Editing a minibinder against a CHY-type domain

A leucine on a loop was the landmark of this site, with side chains from the binder's first, second and third helices gathered around it. It belonged to our target, a CHY-type domain-containing protein from Actinomycetes, and its partner was a 91-residue minibinder. All structures and binding effects here are model predictions, not experimental findings.

The target sequence: MNDKQGATAAESVGSTVDVIVGAIDGEGRCAHWHAAVDVVANRCATCNKWFACSLCHAEIADHPFGPMPLDVPAAMCGACGHTMNYHEYSAATSRLARPACPACGHGFNPGCGLHAGIYFEL

The starting binder: SENMSEEEMEEEIEEFFEWFEEEFGDYSPEKQAEYLVWAIEANIDKFSRRSLKFFLKKALEDKELREYLVKEFKENGLDVDFLLEVIKELQ

Backbone model:
Amino acid sequence: MNDKQGATAAESVGSTVDVIVGAIDGEGRCAHWHAAVDVVANRCATCNKWFACSLCHAEIADHPFGPMPLDVPAAMCGACGHTMNYHEYSAATSRLARPACPACGHGFNPGCGLHAGIYFEL
Amino acid sequence: SENMSEEEMEEEIEEFFEWFEEEFGDYSPEKQAEYLVWAIEANIDKFSRRSLKFFLKKALEDKELREYLVKEFKENGLDVDFLLEVIKELQ
């Protein structure tokens, strides 16, 4: 028998990080922000989709970006797929120097916290 | 900690510029200024007037950034007069 009885065959390590709306590469960089460190994606509470940035959302969606509750894992490192709630994200970006994904160590944009109020219900 | 001393903040700024050179050193001065200003804006509540001056003096060690930092300060509504004061202090 195929080894699929207790698990779906469609589930793979990469399936949940395959779609970041507005991304121009596999790690969530977009036309607006595409430096090596521009890998943070955010999930809109209104449509529940991941977007590379708020400008991508503004160009594509027919609604304002919906901020998420602070305990919902709604920030993602596009380099490894690690998702974070606001508290994890804030801790990962709380220093000016060397902001990075807590799971894979990939550097984040030093301005990552600038628009946290767009993405989370602060 | 929630309360960082001026000396601790200056150490963090030095670490930032070491990292920034590694990540962005090959970018044009215009792009570098864009990312520097975004970093300031994202962390504005962590800067005192003293530590922001320290940050700007470190950035202005690269003279090619000067005009682009002025441009970015204007475009993002930051205190251009303060930046110009720092520039004058370095002349």

That leucine was the target's Leu96. The binder's first helix ran past it toward the target's Ala35 and Val37, while the second lay across the target's Trp33, Pro110 and Leu114. In each round, edits were made to the running best binder, which at first was the starting design.

Round 1. The edits were Tyr27 to Trp and Ala42 to Leu. Tyr27, in a binder loop, rested on the target's Ala35, and Ala42, in helix 2, on its Gly111 and Leu114. The variant showed far poorer predicted binding and was dropped. It had no reliable pose to inspect. Leucine may have crowded a close approach to the target, but the tryptophan could also have been responsible.

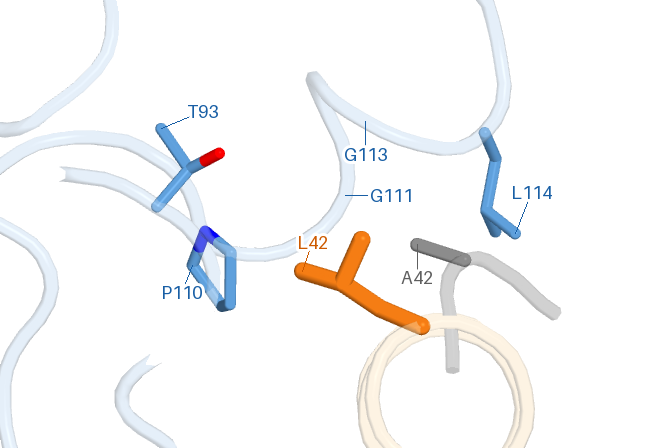
Ala42 to Leu, with the old side chain in gray, the new one in orange, and target residues including Pro110, Gly111 and Leu114 in blue. Throughout, dashed lines are the polar contacts of just the one model drawn; a bond that most other predictions lack is treated as absent in the text.

Round 2. Glu15 to Trp came with Ala42 to Ser. Glu15, in helix 1, formed a salt bridge with the target's Arg95 and touched its Ala97, while Ala42 faced its Gly111 and Leu114. This variant lost a great deal of predicted affinity and was set aside. Its placement was uncertain. Plausible costs were the missing charge pair and a hydroxyl pressed against a nonpolar surface.

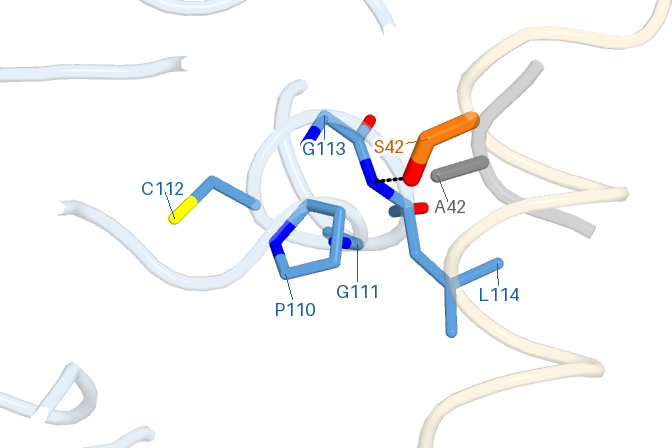
Ala42 to Ser, beside the target's Pro110, Gly111 and Leu114.

Round 3. The only edit was Glu12 to His. From helix 1, Glu12 paired with the target's Arg95, lay against its Leu96 and Ala97, and hydrogen-bonded to their backbone. Placed in the running best, histidine shifted predicted binding unfavorably, so glutamate stayed. No dependable pose emerged, but a mostly neutral ring presumably could not replace a carboxylate that served both arginine and backbone.

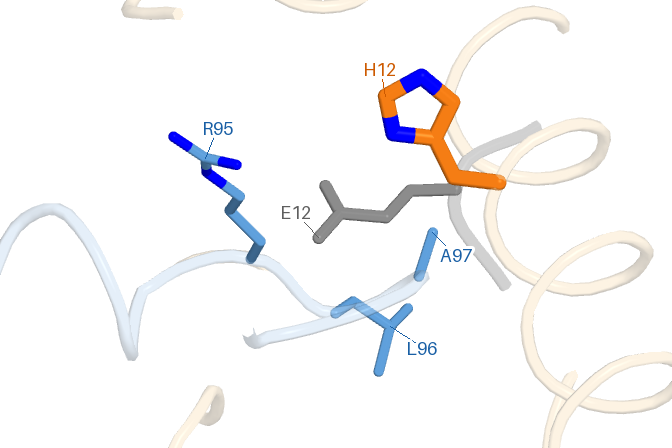
Glu12 to His, with the target's Arg95, Leu96 and Ala97.

Round 4. Next came Phe16 to Leu and Tyr35 to Glu. Phe16, in helix 1, touched the target's Leu96, Ala97 and Pro110. Tyr35, in helix 2, met the target's Trp33, Ala35 and Asn109 and hydrogen-bonded to its Asp38. Computed binding was about the same, and the running best stood. Leu16 retained the target's Leu96 and Pro110, while Glu35 hydrogen-bonded to its Asn109 but brought a like charge near its Asp38. The contacts did not explain why so much lost packing was tolerated.

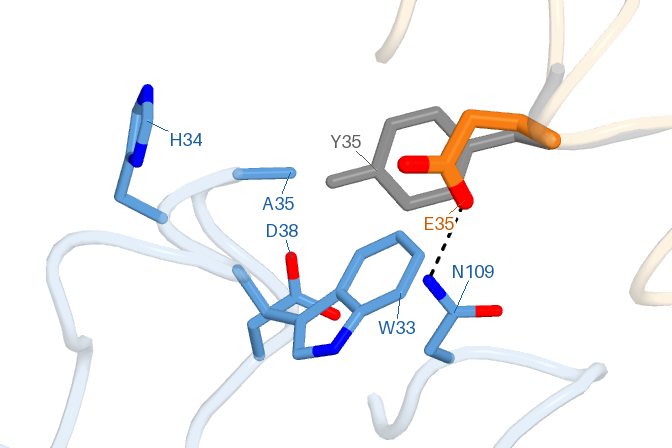
Tyr35 to Glu, among the target's Trp33, Ala35, Asp38 and Asn109.

Round 5. Glu12 to Val was paired with Trp19 to Asp, both in helix 1. Glu12 held the target's loop at Arg95, and Trp19 lay against its Val37, Arg98 and Pro110. With these edits, the modelled association seemed to deteriorate sharply, and neither was kept. The binder could not be placed with confidence. Losing a salt bridge and a broad aromatic surface together was probably too much.

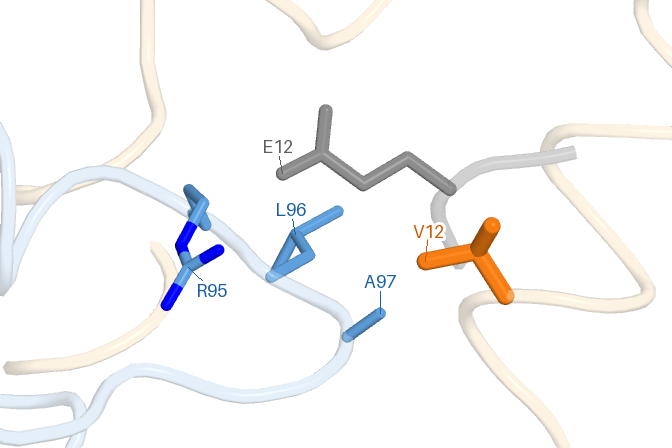
Glu12 to Val, near the target's Arg95, Leu96 and Ala97.

Round 6. Helix 2 received Glu41 to Ser and Ala42 to Arg. Both old residues touched the target's Leu114, and Ala42 also met its Gly111. Predicted binding afterward was, tentatively, much reduced, and the pair was discarded. There was no trustworthy pose, though one could suspect that a long, charged arginine found little room where a methyl group had been.

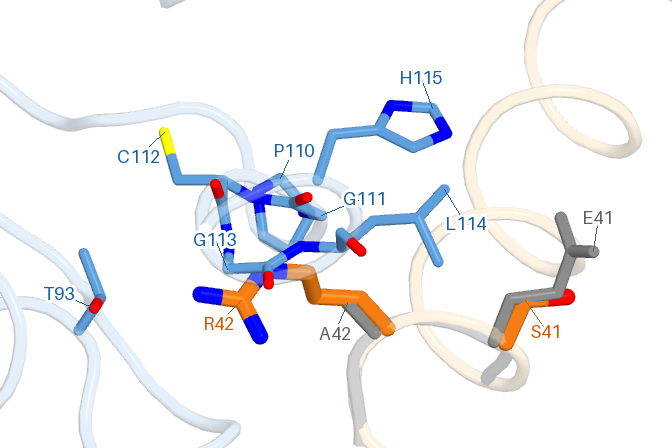
Ala42 to Arg and Glu41 to Ser, laid onto the earlier design's pose, with the target's Pro110, Gly111 and Leu114.

Round 7. The edit was Glu23 to Trp, in helix 1, where the glutamate only grazed the target's Val37. The variant showed far better predicted binding and became the running best. Trp23 spread over the target's Ala36, Val37, His106 and Gly107. Small residues like alanine and glycine leave backbone accessible to a flat ring, and the indole likely helped by covering a patch that had gone largely unused.

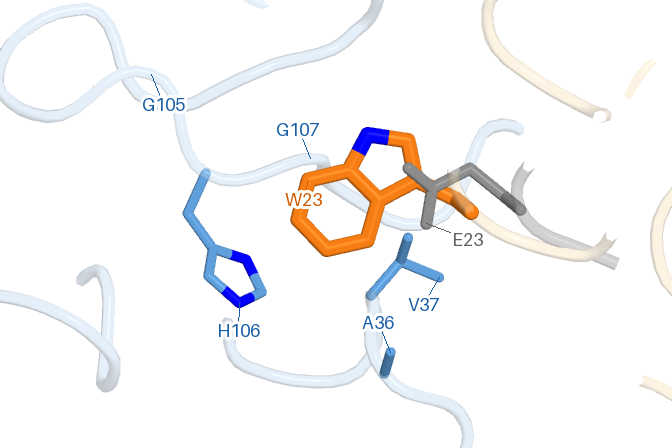
Glu23 to Trp, with the target's Ala36, Val37, His106 and Gly107.

Round 8. Trp19 to Tyr came with Trp23 to Tyr. Trp19 touched the target's Val37, Arg98, Pro99 and Pro110, and Trp23 covered the patch just described. The binder lost predicted affinity, so both tryptophans stayed. Tyr19 kept those neighbors and hydrogen-bonded to the target's Phe108 backbone; Tyr23 bonded to the target's Gly107 backbone but no longer reached its His106. The new bonds apparently did not make up for the smaller rings.

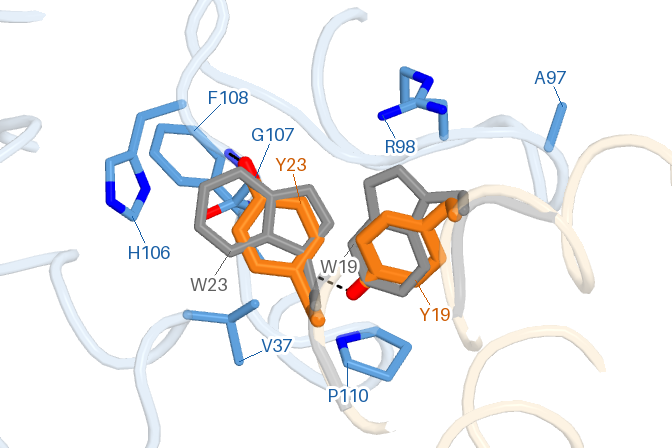
Trp19 to Tyr and Trp23 to Tyr, with the target's Val37, Arg98, His106, Gly107, Phe108 and Pro110.

Round 9. The edits were Trp23 to Gln and Phe55 to Tyr. Trp23 spanned the target's Val37 and His106 loops, and Phe55, in helix 3, touched its Leu96. Placed in the running best, the pair shifted predicted binding very unfavorably and was rejected. Gln23 reached only the target's Val37, while Tyr55 stayed on its Leu96. The uncovered patch was a likely cost, although this round could not separate the edits.

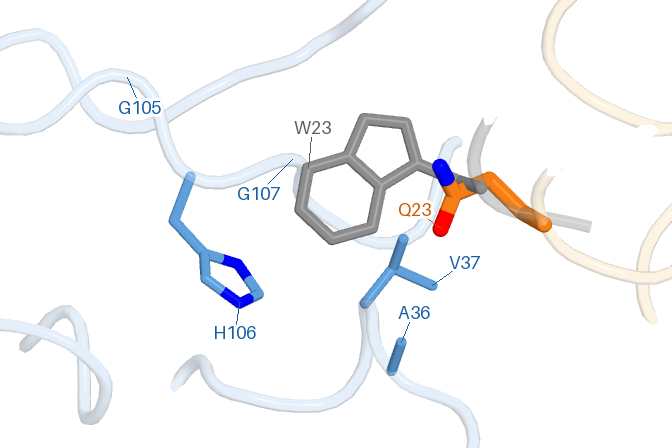
Trp23 to Gln, beside the target's Ala36, Val37, His106 and Gly107.

Round 10. Lys46 to Tyr changed a helix 2 residue that hydrogen-bonded to the backbone of the target's Ser94. The computed result was weaker binding, and lysine remained. Tyr46 leaned on the target's Arg95, and the binder's Phe47 picked up the target's Leu96. That added packing seemed to be worth less than the lysine and its backbone bond.

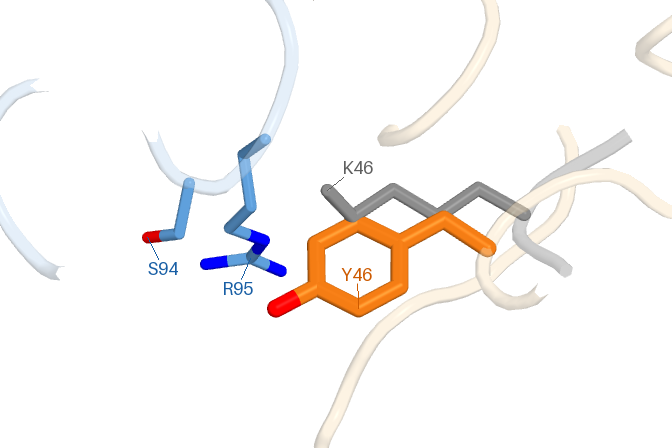
Lys46 to Tyr, with the target's Ser94 and Arg95.

Round 11. Trp23 to Gln was now made alone, removing the ring from the target's Ala36, Val37, His106 and Gly107. With it, the modelled association seemed to deteriorate, and tryptophan was retained. Gln23 again touched only the target's Val37, and small gains elsewhere did not compensate. This supported a role for the ring itself. Because the loss was milder than in round 9, it also suggested that Phe55 to Tyr had added harm there.

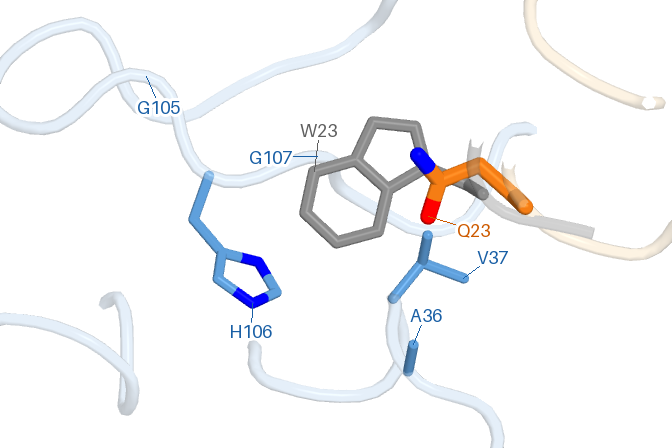
Trp23 to Gln, facing the target's Ala36, Val37 and Gly105 through Gly107.

Round 12. Helix 1 received Glu15 to Asp and Phe24 to Leu. In the running best, Glu15 rested on the target's Ala97, and Phe24 on its Val37. Predicted binding was, tentatively, improved, and both edits were carried forward. Asp15 only brushed the target's Ala97 and Arg98, Leu24 stayed on its Val37, and the binder's Trp23 slipped off the target's Ala36. These contacts offered no clear reason for the gain.

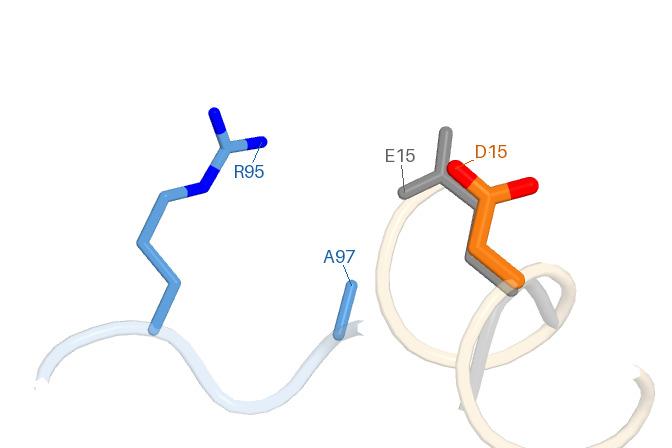
Glu15 to Asp, near the target's Arg95 and Ala97.

Round 13. Leu24 to Ile was combined with Ala42 to Val. Leu24 touched the target's Val37, and Ala42 its Gly111 and Leu114. The variant showed much poorer predicted binding and was dropped. Ile24 kept its neighbor and Val42 added the target's Ser94 and Gly113, but the binder's Glu12 lost its salt bridge to the target's Arg95. Valine may have nudged the binder out of position; both new residues were also beta-branched, which helices tend to dislike.

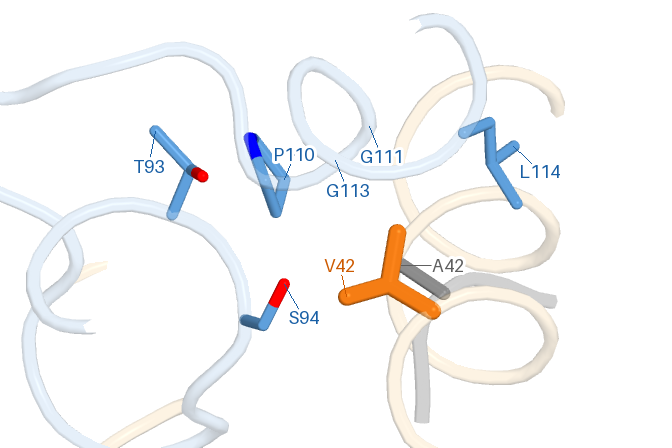
Ala42 to Val, among the target's Ser94, Gly111, Gly113 and Leu114.

Round 14. The edits were Glu34 to Met and Asn43 to His, in helix 2. Glu34 had no consistent contact, and Asn43 touched the target's Leu96. The binder gained predicted affinity, and this became the running best. Met34 just reached the target's Trp33. His43 lay along the target's Ser94, Arg95 and Leu96 and hydrogen-bonded to that serine's backbone. A ring able both to pack and to bond plausibly suited this loop, but neither edit was tested alone.

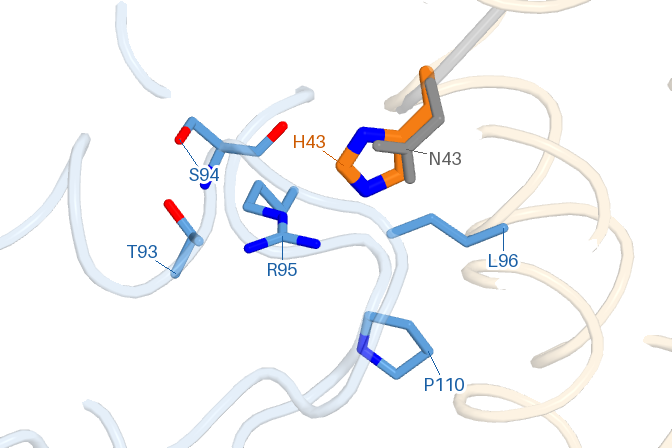
Asn43 to His, with the target's Ser94, Arg95 and Leu96.

Round 15. Trp38 to Leu changed a helix 2 residue lying against the target's Trp33 and Leu114. Placed in the running best, it shifted predicted binding favorably and was kept. Leu38 touched only the target's Trp33, which the binder's Tyr35 now met again, while the binder's Phe16 left the target's Pro110. Perhaps the smaller side chain let the neighboring tyrosine settle more comfortably.

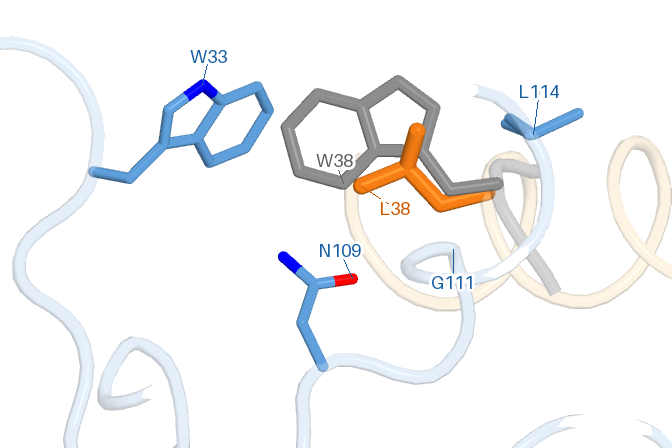
Trp38 to Leu, beside the target's Trp33, Asn109, Gly111 and Leu114.

Round 16. Trp23 to Tyr came with Tyr35 to Trp. Trp23 covered the target's Val37, His106 and Gly107. Tyr35 sat among the target's Trp33, Ala35, Val37 and Asn109 and hydrogen-bonded to its Asp38. Computed binding was far weaker, and neither edit survived. Tyr23 again traded the target's His106 for a bond to its Gly107 backbone. Trp35 retained only the target's Ala35, and the binder's Leu38 lost the target's Trp33. The larger ring probably fitted poorly at position 35, though both edits may have contributed.

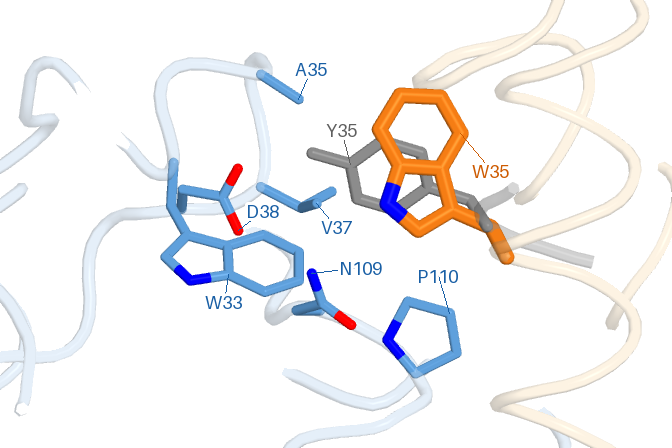
Tyr35 to Trp, with the target's Trp33, Ala35, Val37, Asp38 and Asn109.

Round 17. Next were Glu12 to Asp and Leu24 to Thr. Glu12 engaged the target's Arg95, Leu96 backbone and Ala97, and Leu24 touched its Val37. With these edits, the modelled association seemed to deteriorate, so the running best stood. Asp12 hardly reached its loop, and Thr24 made no lasting contact. The binder's Asp15 replaced its Glu18 in a salt bridge to the target's Arg98, and the binder's Trp19 lost a bond to the target's Pro99 backbone. Shorter reach at either edited position was a likely cause.

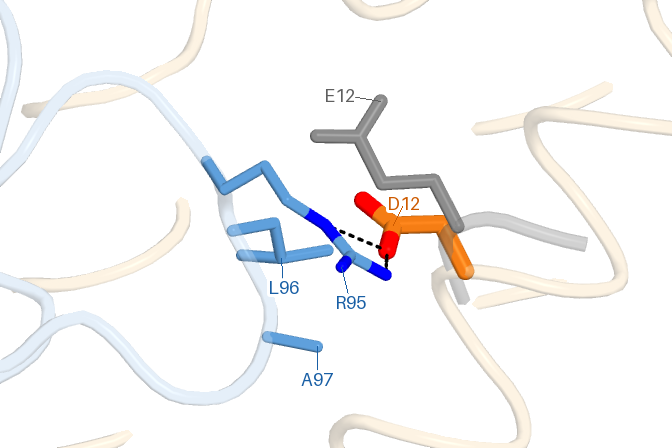
Glu12 to Asp, beside the target's Arg95, Leu96 and Ala97.

Round 18. Phe16 to Tyr added a hydroxyl to a helix 1 ring resting on the target's Leu96. Predicted binding was, tentatively, greatly reduced, and phenylalanine stayed. Tyr16 also reached the target's Ala97 and Pro110, but its neighbors suffered: the binder's Trp19 lost the target's Phe108 and the Pro99 backbone bond, and the binder's Leu24 left the target's Val37. Since leucine had been tolerated here in round 4, alongside another edit, the trouble was probably extra length or a buried polar group.

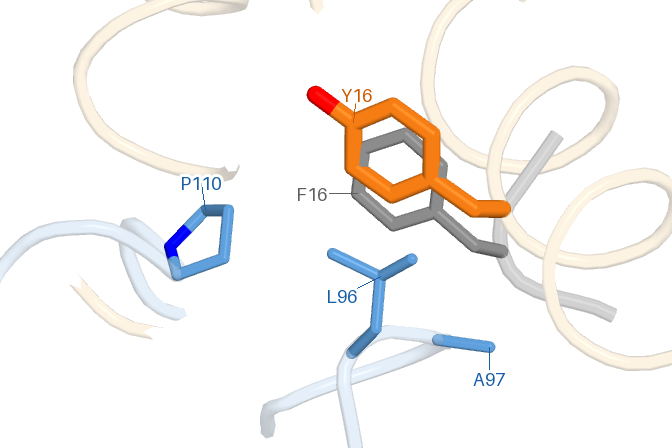
Phe16 to Tyr, with the target's Leu96, Ala97 and Pro110.

Round 19. Tyr27 to Phe was paired with Ala42 to Phe. Tyr27 touched the target's Ala35 and hydrogen-bonded to its Ala36 backbone, while Ala42 still faced its Gly111 and Leu114. The variant showed far poorer predicted binding and was set aside. Phe27 kept the packing without the bond, and Phe42 added the target's Gly113. The missing hydroxyl, the bulk at position 42, or both could have been responsible.

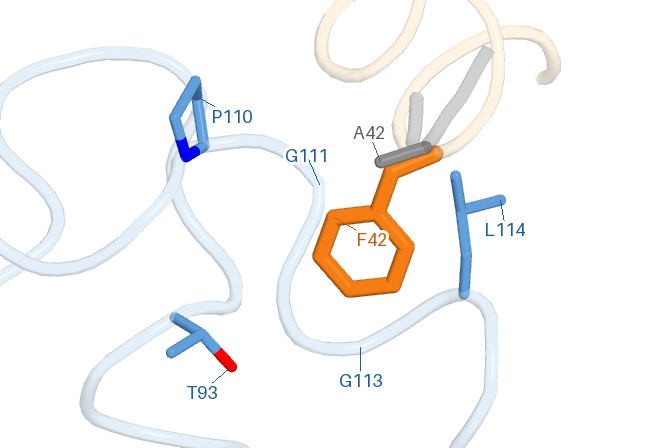
Ala42 to Phe, near the target's Gly111, Gly113 and Leu114.

The overall best was the design from round 15, predicted to bind far better than the start. It carried Glu15 to Asp, Glu23 to Trp, Phe24 to Leu, Glu34 to Met, Trp38 to Leu and Asn43 to His.

Its sequence: SENMSEEEMEEEIEDFFEWFEEWLGDYSPEKQAMYLVLAIEAHIDKFSRRSLKFFLKKALEDKELREYLVKEFKENGLDVDFLLEVIKELQ

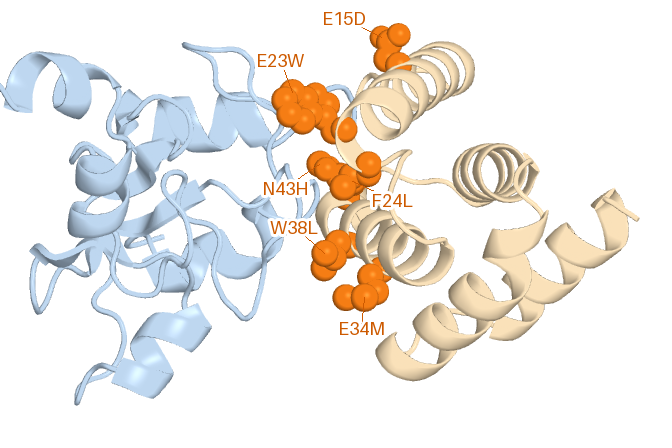
The whole final complex, with the target in pale blue, the binder in pale orange, and side chains that differ from the start as orange spheres.

So what did this target want from a binder? On helix 1, the predictions favored broad rings: most clearly tryptophan at 23, over the target's Val37, His106 and Gly107, and probably tryptophan at 19, against its Pro99 and Pro110. They favored glutamate at 12, with the charge and reach to engage the target's Arg95 and nearby backbone. Around the target's Leu96, they preferred nonpolar side chains at binder positions 16 and 55.

On helix 2, the predictions favored leucine over tryptophan at 38, beside the target's Trp33, and lysine at 46, bonding to its Ser94 backbone. Histidine at 43 shared that backbone partner, though its support, like that for leucine at 24, came from paired edits. Tyrosine at 35 was well connected, yet a variant with glutamate there held level.

As for what to avoid, the predictions argued against tyrosine at 16 and perhaps 55, and against smaller side chains at 23. They also favored leaving alanine at 42, opposite the target's Gly111 and Leu114. No replacement there was tested alone, but every variant that carried one, even serine, was predicted to bind far more weakly.